# Design review of a minibinder against YicN

The target was the uncharacterized protein YicN from Escherichia coli.

Target sequence: MIWIMLATLAVVFVVGFRVLTSGARKAIRRLSDRLNIDVVPVESMVDQMGKSAGDEFLRYLHRPDESHLQNAAQVLLIWQIVIVDGSEQNLLQWHRILQKARLAAPITDAQVRLALGFLRETEPEMQDINAFQMRYNAFFQPAEGVHWLH

Starting binder sequence: MSLLEILNKAARVAKEVSENEEELSEEEIEEILERAVKIFLEGIEELFEKPSLKEVRIALNAFVLYSMLNGVDAEKVERVVERVLEKYEEEQ

A model of the two together, with the target as the first chain:
Amino acid sequence: MIWIMLATLAVVFVVGFRVLTSGARKAIRRLSDRLNIDVVPVESMVDQMGKSAGDEFLRYLHRPDESHLQNAAQVLLIWQIVIVDGSEQNLLQWHRILQKARLAAPITDAQVRLALGFLRETEPEMQDINAFQMRYNAFFQPAEGVHWLH
Amino acid sequence: MSLLEILNKAARVAKEVSENEEELSEEEIEEILERAVKIFLEGIEELFEKPSLKEVRIALNAFVLYSMLNGVDAEKVERVVERVLEKYEEEQ
């Protein structure tokens, strides 16, 4: 009796967990396949967006059409450069990934320097970046019952 | 309205430039881009309600990068963004 009950509870938990995470996992895999990069880095980058922004990103990415997938990939780069790490190396690495996947227009070294110059001139302190993320996440409440990558 | 939706709304106006570039003067292109930047800022003001100047600059960095990734001339975008930002700062 007890073993049957424990096994039943374990099955219900596993099924419930898979249902709650299957949409996010599928969306992340679609993006990772489209970018031709491993799924673990993509999961990590979405996690770095924070709960509310990450949940919004995954809802947008869940839409099946190519234009949504392309927009999501570009926004992931923008988040990485603007919020997480505004270095030249990070910008060039991400642009190369997107360009190889045919998800970004080609850019010249002059255009890269212009974009980095603007970022550096307006480069916020870590306090300002944290405040921006907190304000953005507090404004958009996550979908109920969805736990994407935590 | 999410940051993704705000960027997309403003980018649609900017993409008119690439679709009609042969028919547009340099001045007309910059006017369309200025309109796109202003639409973006209106969205940011709705999202953040009285955003700080720092928050506006962070958001404009996202707009510049998004425009560049979609093939809009980065030099024109940056020039227009700087002009709009200067006026925005004067109004604060």

All structures and effects on binding described here were predicted by computation, and none was measured in an experiment.

## Helices 1 and 3

Round 1 introduced Leu7Met in binder helix 1 and was predicted to be tolerated, with no clear change. Leucine had only grazed target Val75, whereas methionine lay against target Phe139, which lost its contact with binder Leu47. One nonpolar contact may simply have replaced another. The starting design remained the reference, the best design so far.

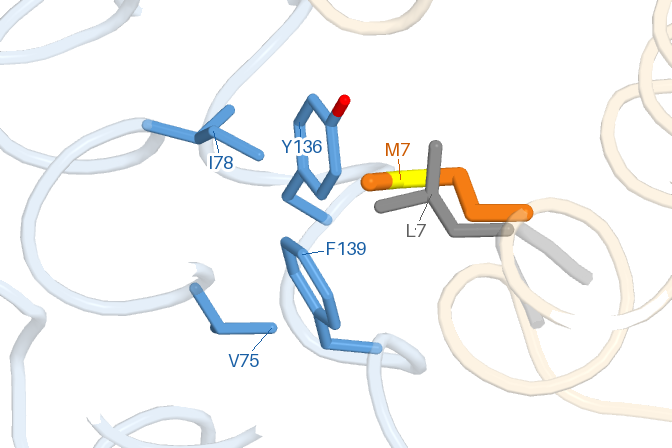
Leu7Met, with the old side chain in gray, the new one in orange and target Val75, Ile78, Tyr136 and Phe139 in blue. The close-ups each come from a single predicted structure, whose polar contacts are dashed; the description keeps to bonds found in a majority of the models.

In round 2, Glu55Tyr in helix 3 was predicted to be severely damaging. Glutamate had rested against target Phe132 and Arg135, forming a salt bridge with the arginine. Tyrosine could not supply that charge, a plausible cause, but the variant's placement was too uncertain to interpret its contacts. Glutamate was kept.

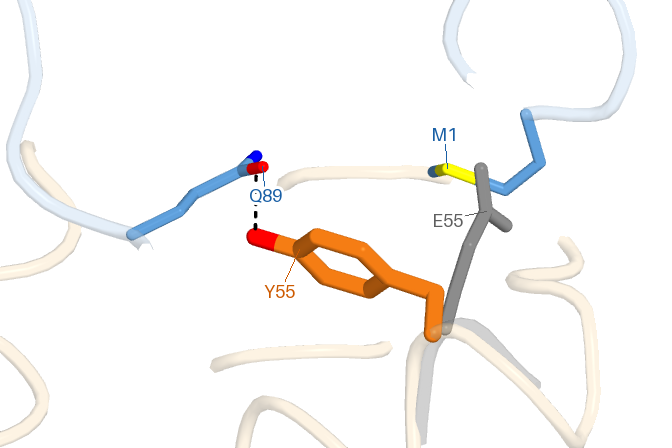
Glu55Tyr, with the old binder laid onto the new pose and target Met1 and Gln89 drawn.

Asn61Ser, also in helix 3, was predicted to improve binding in round 3 and entered the reference. Serine preserved the contacts with target Phe118 and Leu119 while giving up asparagine's hydrogen bond to target Thr122. A small side chain may have suited this largely nonpolar spot better than an amide, which is costly to bury.

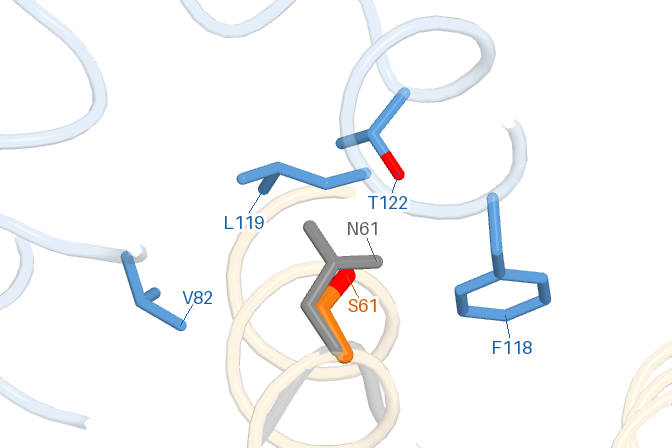
Asn61Ser among target Val82, Phe118, Leu119 and Thr122.

## Helix 4 and the contacts around target Phe132

Round 4 brought Ala74Ile to helix 4 and was expected to enhance affinity slightly. Alanine had touched only target Gln111, while isoleucine also reached target Leu114, suggesting a modest return from covering more nonpolar surface. Nearby, binder Met68 exchanged target Gln111 for Leu91. The substitution was carried forward.

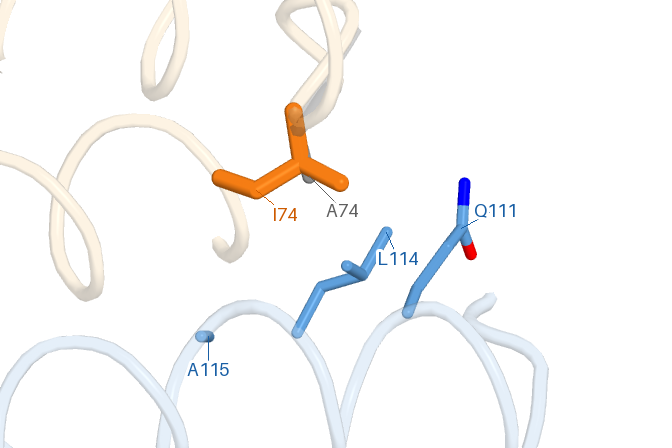
Ala74Ile beside target Gln111, Leu114 and Ala115.

Phe48Val, in the loop after helix 2, was predicted to be neutral in round 5. Phenylalanine had met target Phe132, Arg135 and Tyr136, with a backbone hydrogen bond to the arginine. Valine touched target Tyr136 and Phe139 instead, and new contacts from binder Leu3 and Ile44 may have offset the losses. The reference was unchanged.

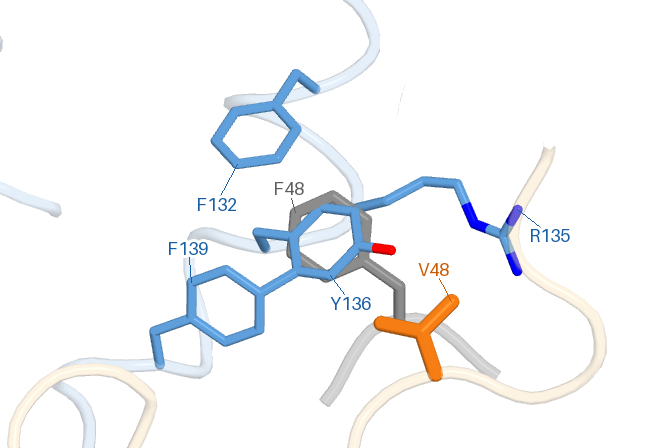
Phe48Val with target Phe132, Arg135, Tyr136 and Phe139.

In round 6, Ile58Leu in helix 3 was expected to leave affinity about the same. The side chain stayed on target Phe132 but traded target Asp128 and Ile129 for Thr122 and Pro124. The site apparently accepted either branching pattern in a hydrophobic residue of this size, and isoleucine stayed.

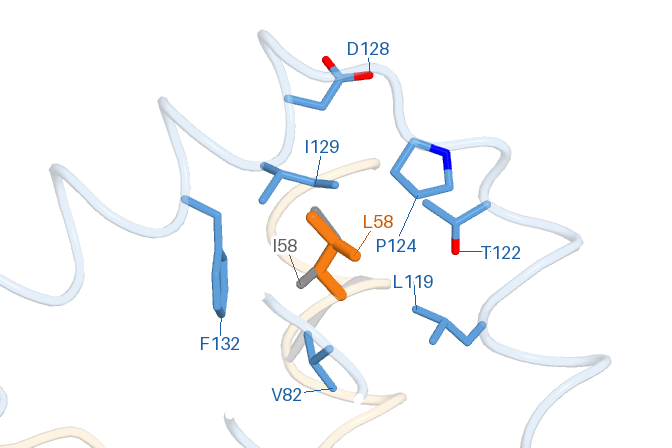
Ile58Leu near target Thr122, Pro124, Asp128, Ile129 and Phe132.

## The binder's N-terminus and neighbouring helices

Round 7 placed Ser2Arg just before helix 1 and was predicted to impair binding. Serine had sat against target Glu56 and Phe140. Arginine only brushed target Glu56, Tyr136 and Phe139, forming no salt bridge, and binder Leu3 lost its hold on target Tyr136. The long side chain may have unsettled this end of the binder, and it was discarded.

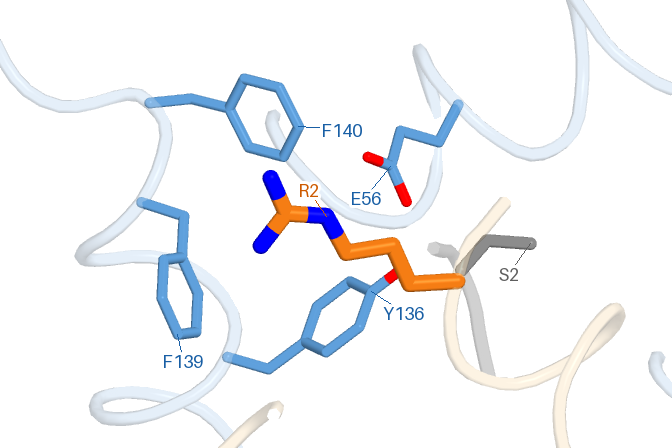
Ser2Arg with target Glu56, Tyr136, Phe139 and Phe140.

Tyr66Leu in helix 3 was predicted to be tolerated in round 8, without a gain worth keeping. Leucine gave up tyrosine's hydrogen bond to target Asn71, maintained contact with target Ile78 and added target Gln74. The hydrogen bond therefore seemed dispensable when a nonpolar side chain still covered the isoleucine.

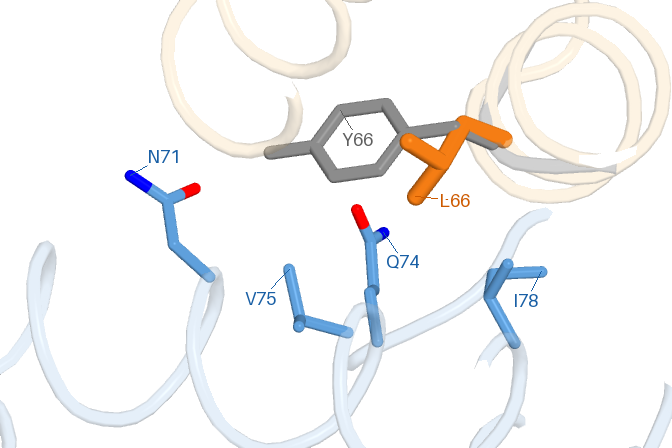
Tyr66Leu facing target Asn71, Gln74, Val75 and Ile78.

In round 9, Leu7Gln in helix 1 was expected to reduce affinity and was not adopted. Both side chains only skimmed target Val75, and glutamine also grazed target Ile78, so direct contacts explained little. Given the tolerance of methionine, the position probably preferred a nonpolar residue.

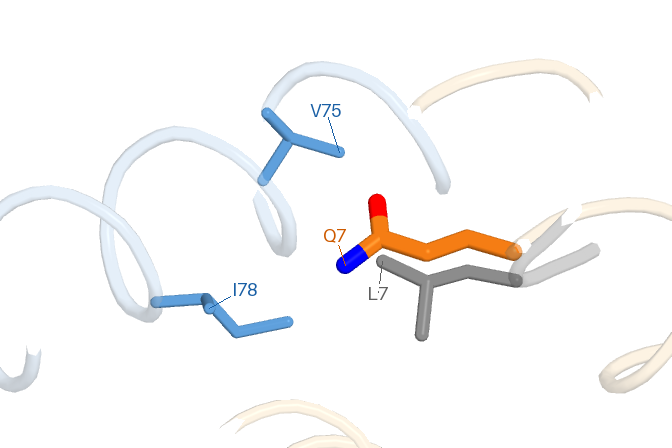
Leu7Gln near target Val75 and Ile78.

Round 10 combined Ser2His/Leu47Ile/Glu82Trp and was predicted to make little difference. At the N-terminus, histidine kept target Phe140 and exchanged target Glu56 for Phe139. In helix 2, isoleucine retained target Tyr136 and Phe139 but lost Phe140. In helix 4, tryptophan lay against target Phe118 and Glu121, removing a negative charge beside the latter. Individual gains and losses could have cancelled, and none of the three was retained.

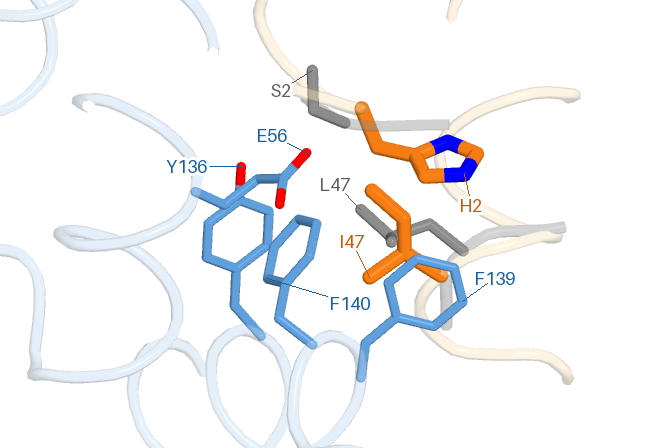
Ser2His/Leu47Ile with target Glu56, Tyr136, Phe139 and Phe140.

Glu5Arg, a charge reversal in helix 1, was predicted to be tolerated in round 11. Glutamate had formed a salt bridge with target Arg63 while sitting near the like charge of target Glu56, and arginine found no lasting partner. Losing an attraction and a repulsion together may have evened out. The reference stood.

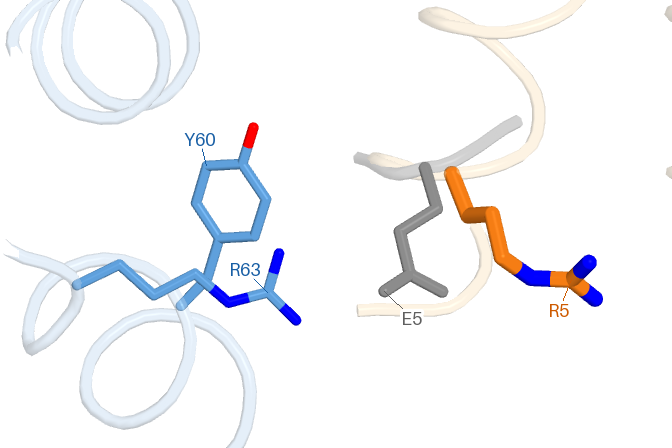
Glu5Arg near target Tyr60 and Arg63.

## Helix 4 along target Leu114 to Glu121

Round 12 combined Lys15Met/Ile74Val/Glu78Arg and was predicted to be advantageous, so all three entered the reference. Binder position 15, in helix 1, had no stable target contact before or after. In helix 4, valine kept target Gln111 and Leu114 and added Ala115. Binder Glu78 had touched target Leu114 and hydrogen-bonded to the backbone of Ala115. Arginine instead lay along target Leu114 and Phe118, bonded to the Leu114 backbone and formed a salt bridge with target Glu121. Its long stem and charged tip plausibly suited this mixed surface, but the round could not credit any one substitution.

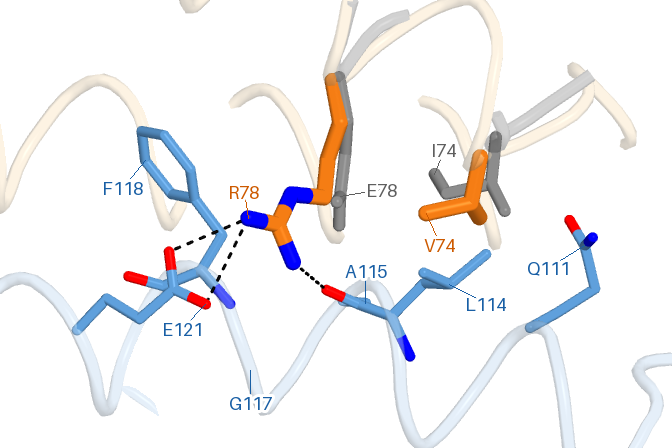
Ile74Val/Glu78Arg against target Gln111, Leu114, Ala115, Phe118 and Glu121.

In round 13, Arg78Ser was expected to reduce affinity sharply. Serine scarcely reached target Leu114, and the backbone hydrogen bond, the contact with target Phe118 and the salt bridge to target Glu121 all disappeared. The position evidently mattered, although length and charge had been removed together. Arginine was kept.

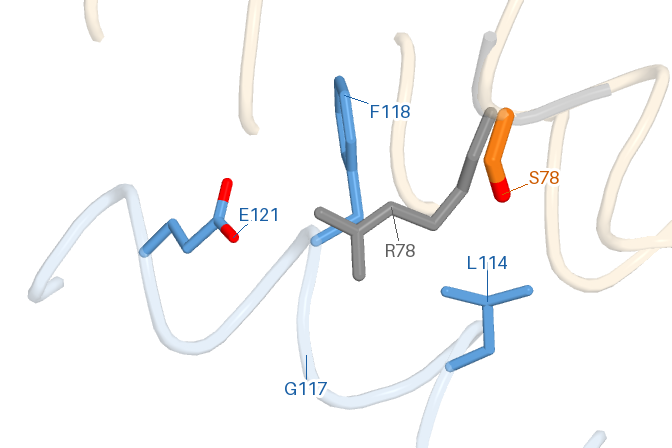
Arg78Ser beside target Leu114, Gly117, Phe118 and Glu121.

## Helix 2 and its following loop

Round 14 applied Phe48Val to the updated reference and was predicted to improve binding slightly. Valine stayed against target Arg135 and Tyr136 but lost target Phe132 and the backbone hydrogen bond to the arginine. Meanwhile, binder Ser2 and Leu4 gained hydrogen bonds to the backbones of target Gln141 and Phe139, respectively. Since this substitution had been neutral in round 5, its small benefit may have depended on the surrounding sequence. It was carried forward.

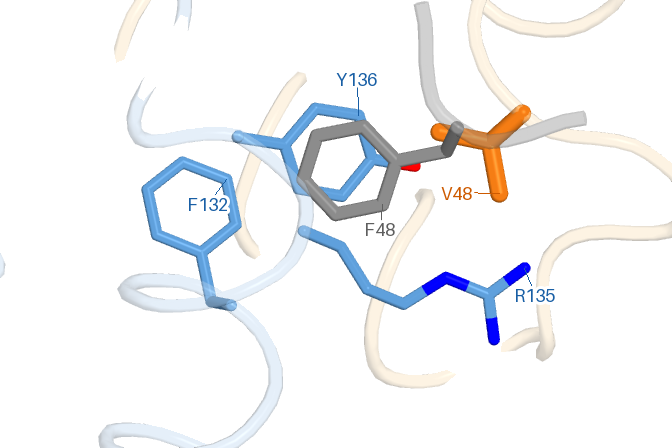
Phe48Val with target Phe132, Arg135 and Tyr136.

Ile29Thr in helix 2 was expected to have little effect on affinity in round 15. Neither side chain made persistent contact with the target, which probably explained why the added polarity mattered so little. The reference kept isoleucine.

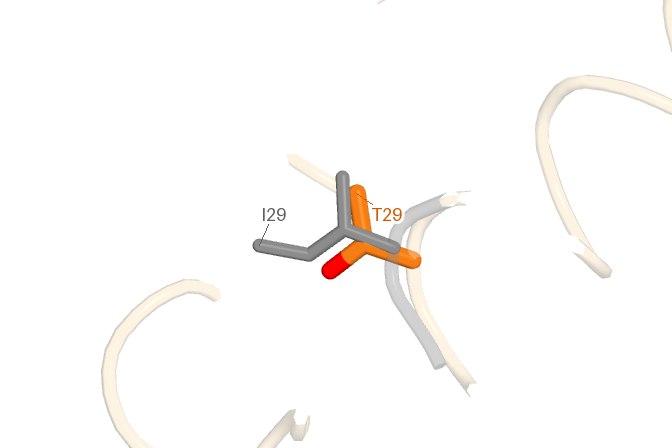
Ile29Thr, with no target residue close enough to be drawn.

## The target-facing sides of helices 1, 3 and 4

Round 16 combined Asn8Gln/Val74Ala/Glu82Asp and was predicted to impair binding. In helix 1, glutamine turned a glancing contact with target Asn71 into a hydrogen bond. In helix 4, alanine kept target Gln111 but lost Leu114 and Ala115, while aspartate nearly withdrew from target Phe118. Thinner packing along helix 4 may have outweighed the new bond, though the effects could not be separated. The set was dropped.

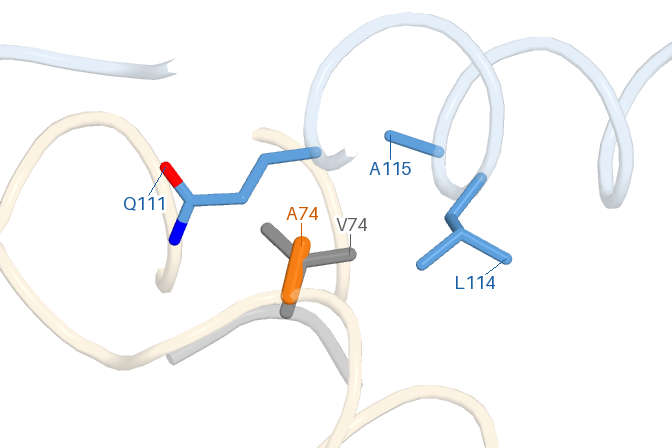
Val74Ala beside target Gln111, Leu114 and Ala115.

In round 17, Met68Tyr in helix 3 was predicted to be highly damaging. Methionine had nestled among target Leu91, Ile107, Gln111 and Val112. Of these, tyrosine kept only Ile107, while reaching target Ala115 and hydrogen-bonding to target His95. The rigid ring probably could not follow a mostly nonpolar pocket as the flexible chain had, and methionine stayed.

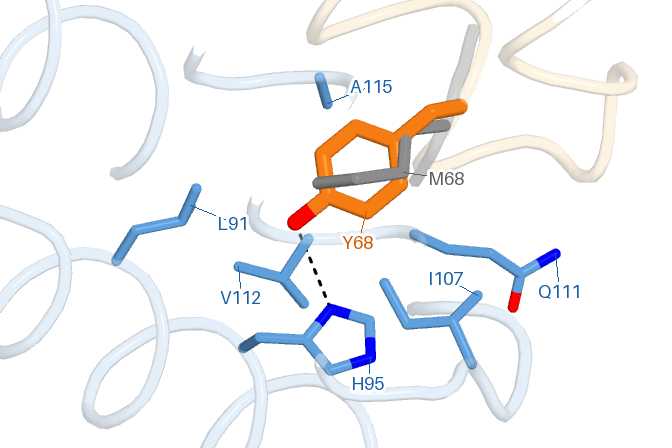
Met68Tyr among target Leu91, His95, Ile107, Gln111, Val112 and Ala115.

Round 18 introduced Arg78Leu in helix 4 and was predicted to be tolerated, with no clear change. Leucine lost the salt bridge to target Glu121 and the hydrogen bond to the backbone of target Leu114, but rested against target Leu114 and Phe118. Set beside the large loss with serine, this suggested that covering the nonpolar patch mattered more than carrying a positive charge. Arginine remained in the reference.

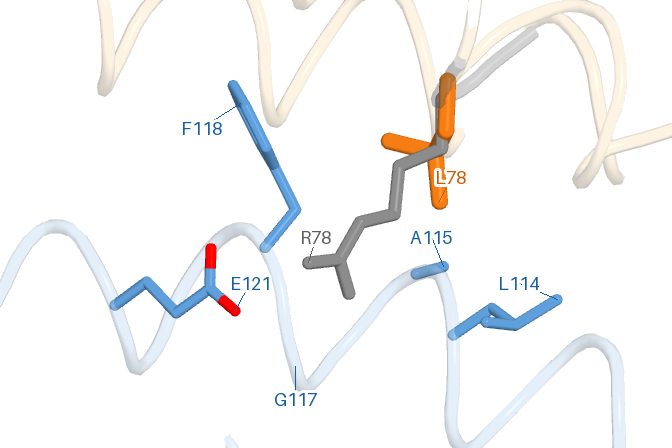
Arg78Leu with target Leu114, Ala115, Gly117, Phe118 and Glu121.

Ser61Tyr in helix 3 was expected to reduce affinity in round 19. Tyrosine retained target Phe118 and Leu119 and extended to target Ile81, Val82, Ala115 and Leu116. That wider reach may have reflected crowding, consistent with the earlier preference for serine over asparagine. Serine was retained.

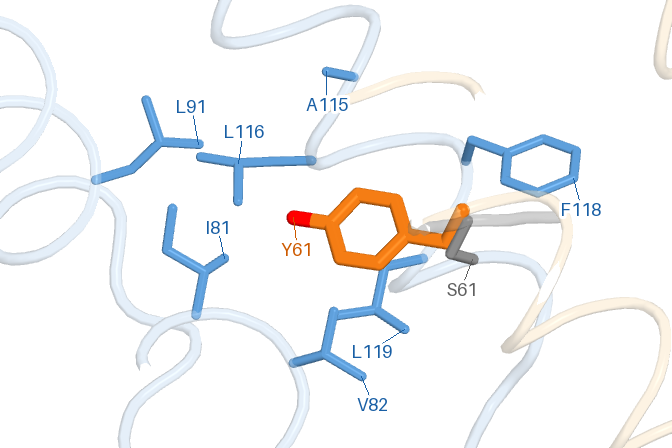
Ser61Tyr among target Ile81, Val82, Ala115, Leu116, Phe118 and Leu119.

## The interface as a whole

The best design was the reference established in round 14, which differed from the start by Lys15Met/Phe48Val/Asn61Ser/Ala74Val/Glu78Arg. Together these substitutions were predicted to improve binding greatly, and the interface was modelled with confidence.

Final binder sequence: MSLLEILNKAARVAMEVSENEEELSEEEIEEILERAVKIFLEGIEELVEKPSLKEVRIALSAFVLYSMLNGVDVEKVRRVVERVLEKYEEEQ

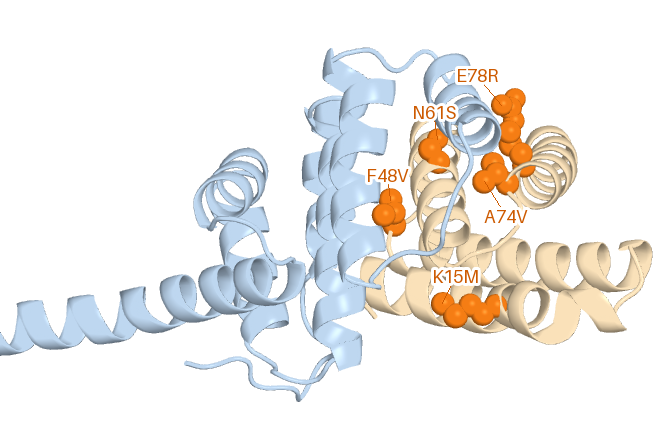
The final complex, with the target in pale blue, the binder in pale orange and the side chains that differ from the start as orange spheres.

Binder helices 3 and 4 carried most of the modelled interface. In helix 3, the predictions favored glutamate at position 55 against target Arg135, a small residue at 61 beside target Phe118 and Leu119, and a flexible hydrophobic chain at 68 among target Leu91, Ile107 and Val112. In helix 4, they favored a branched nonpolar residue at 74 and enough length at 78 to cover target Leu114 and Phe118, whether from arginine or leucine. Valine at binder position 48 held a slight, context-dependent edge, and positions 58 and 66 accepted leucine.

The predictions argued against tyrosine at binder positions 55, 61 and 68, a short polar residue at 78, arginine at 2 and glutamine at 7. Overall, they favored side chains sized to fit the target's nonpolar surfaces over extra bulk or an additional hydrogen bond.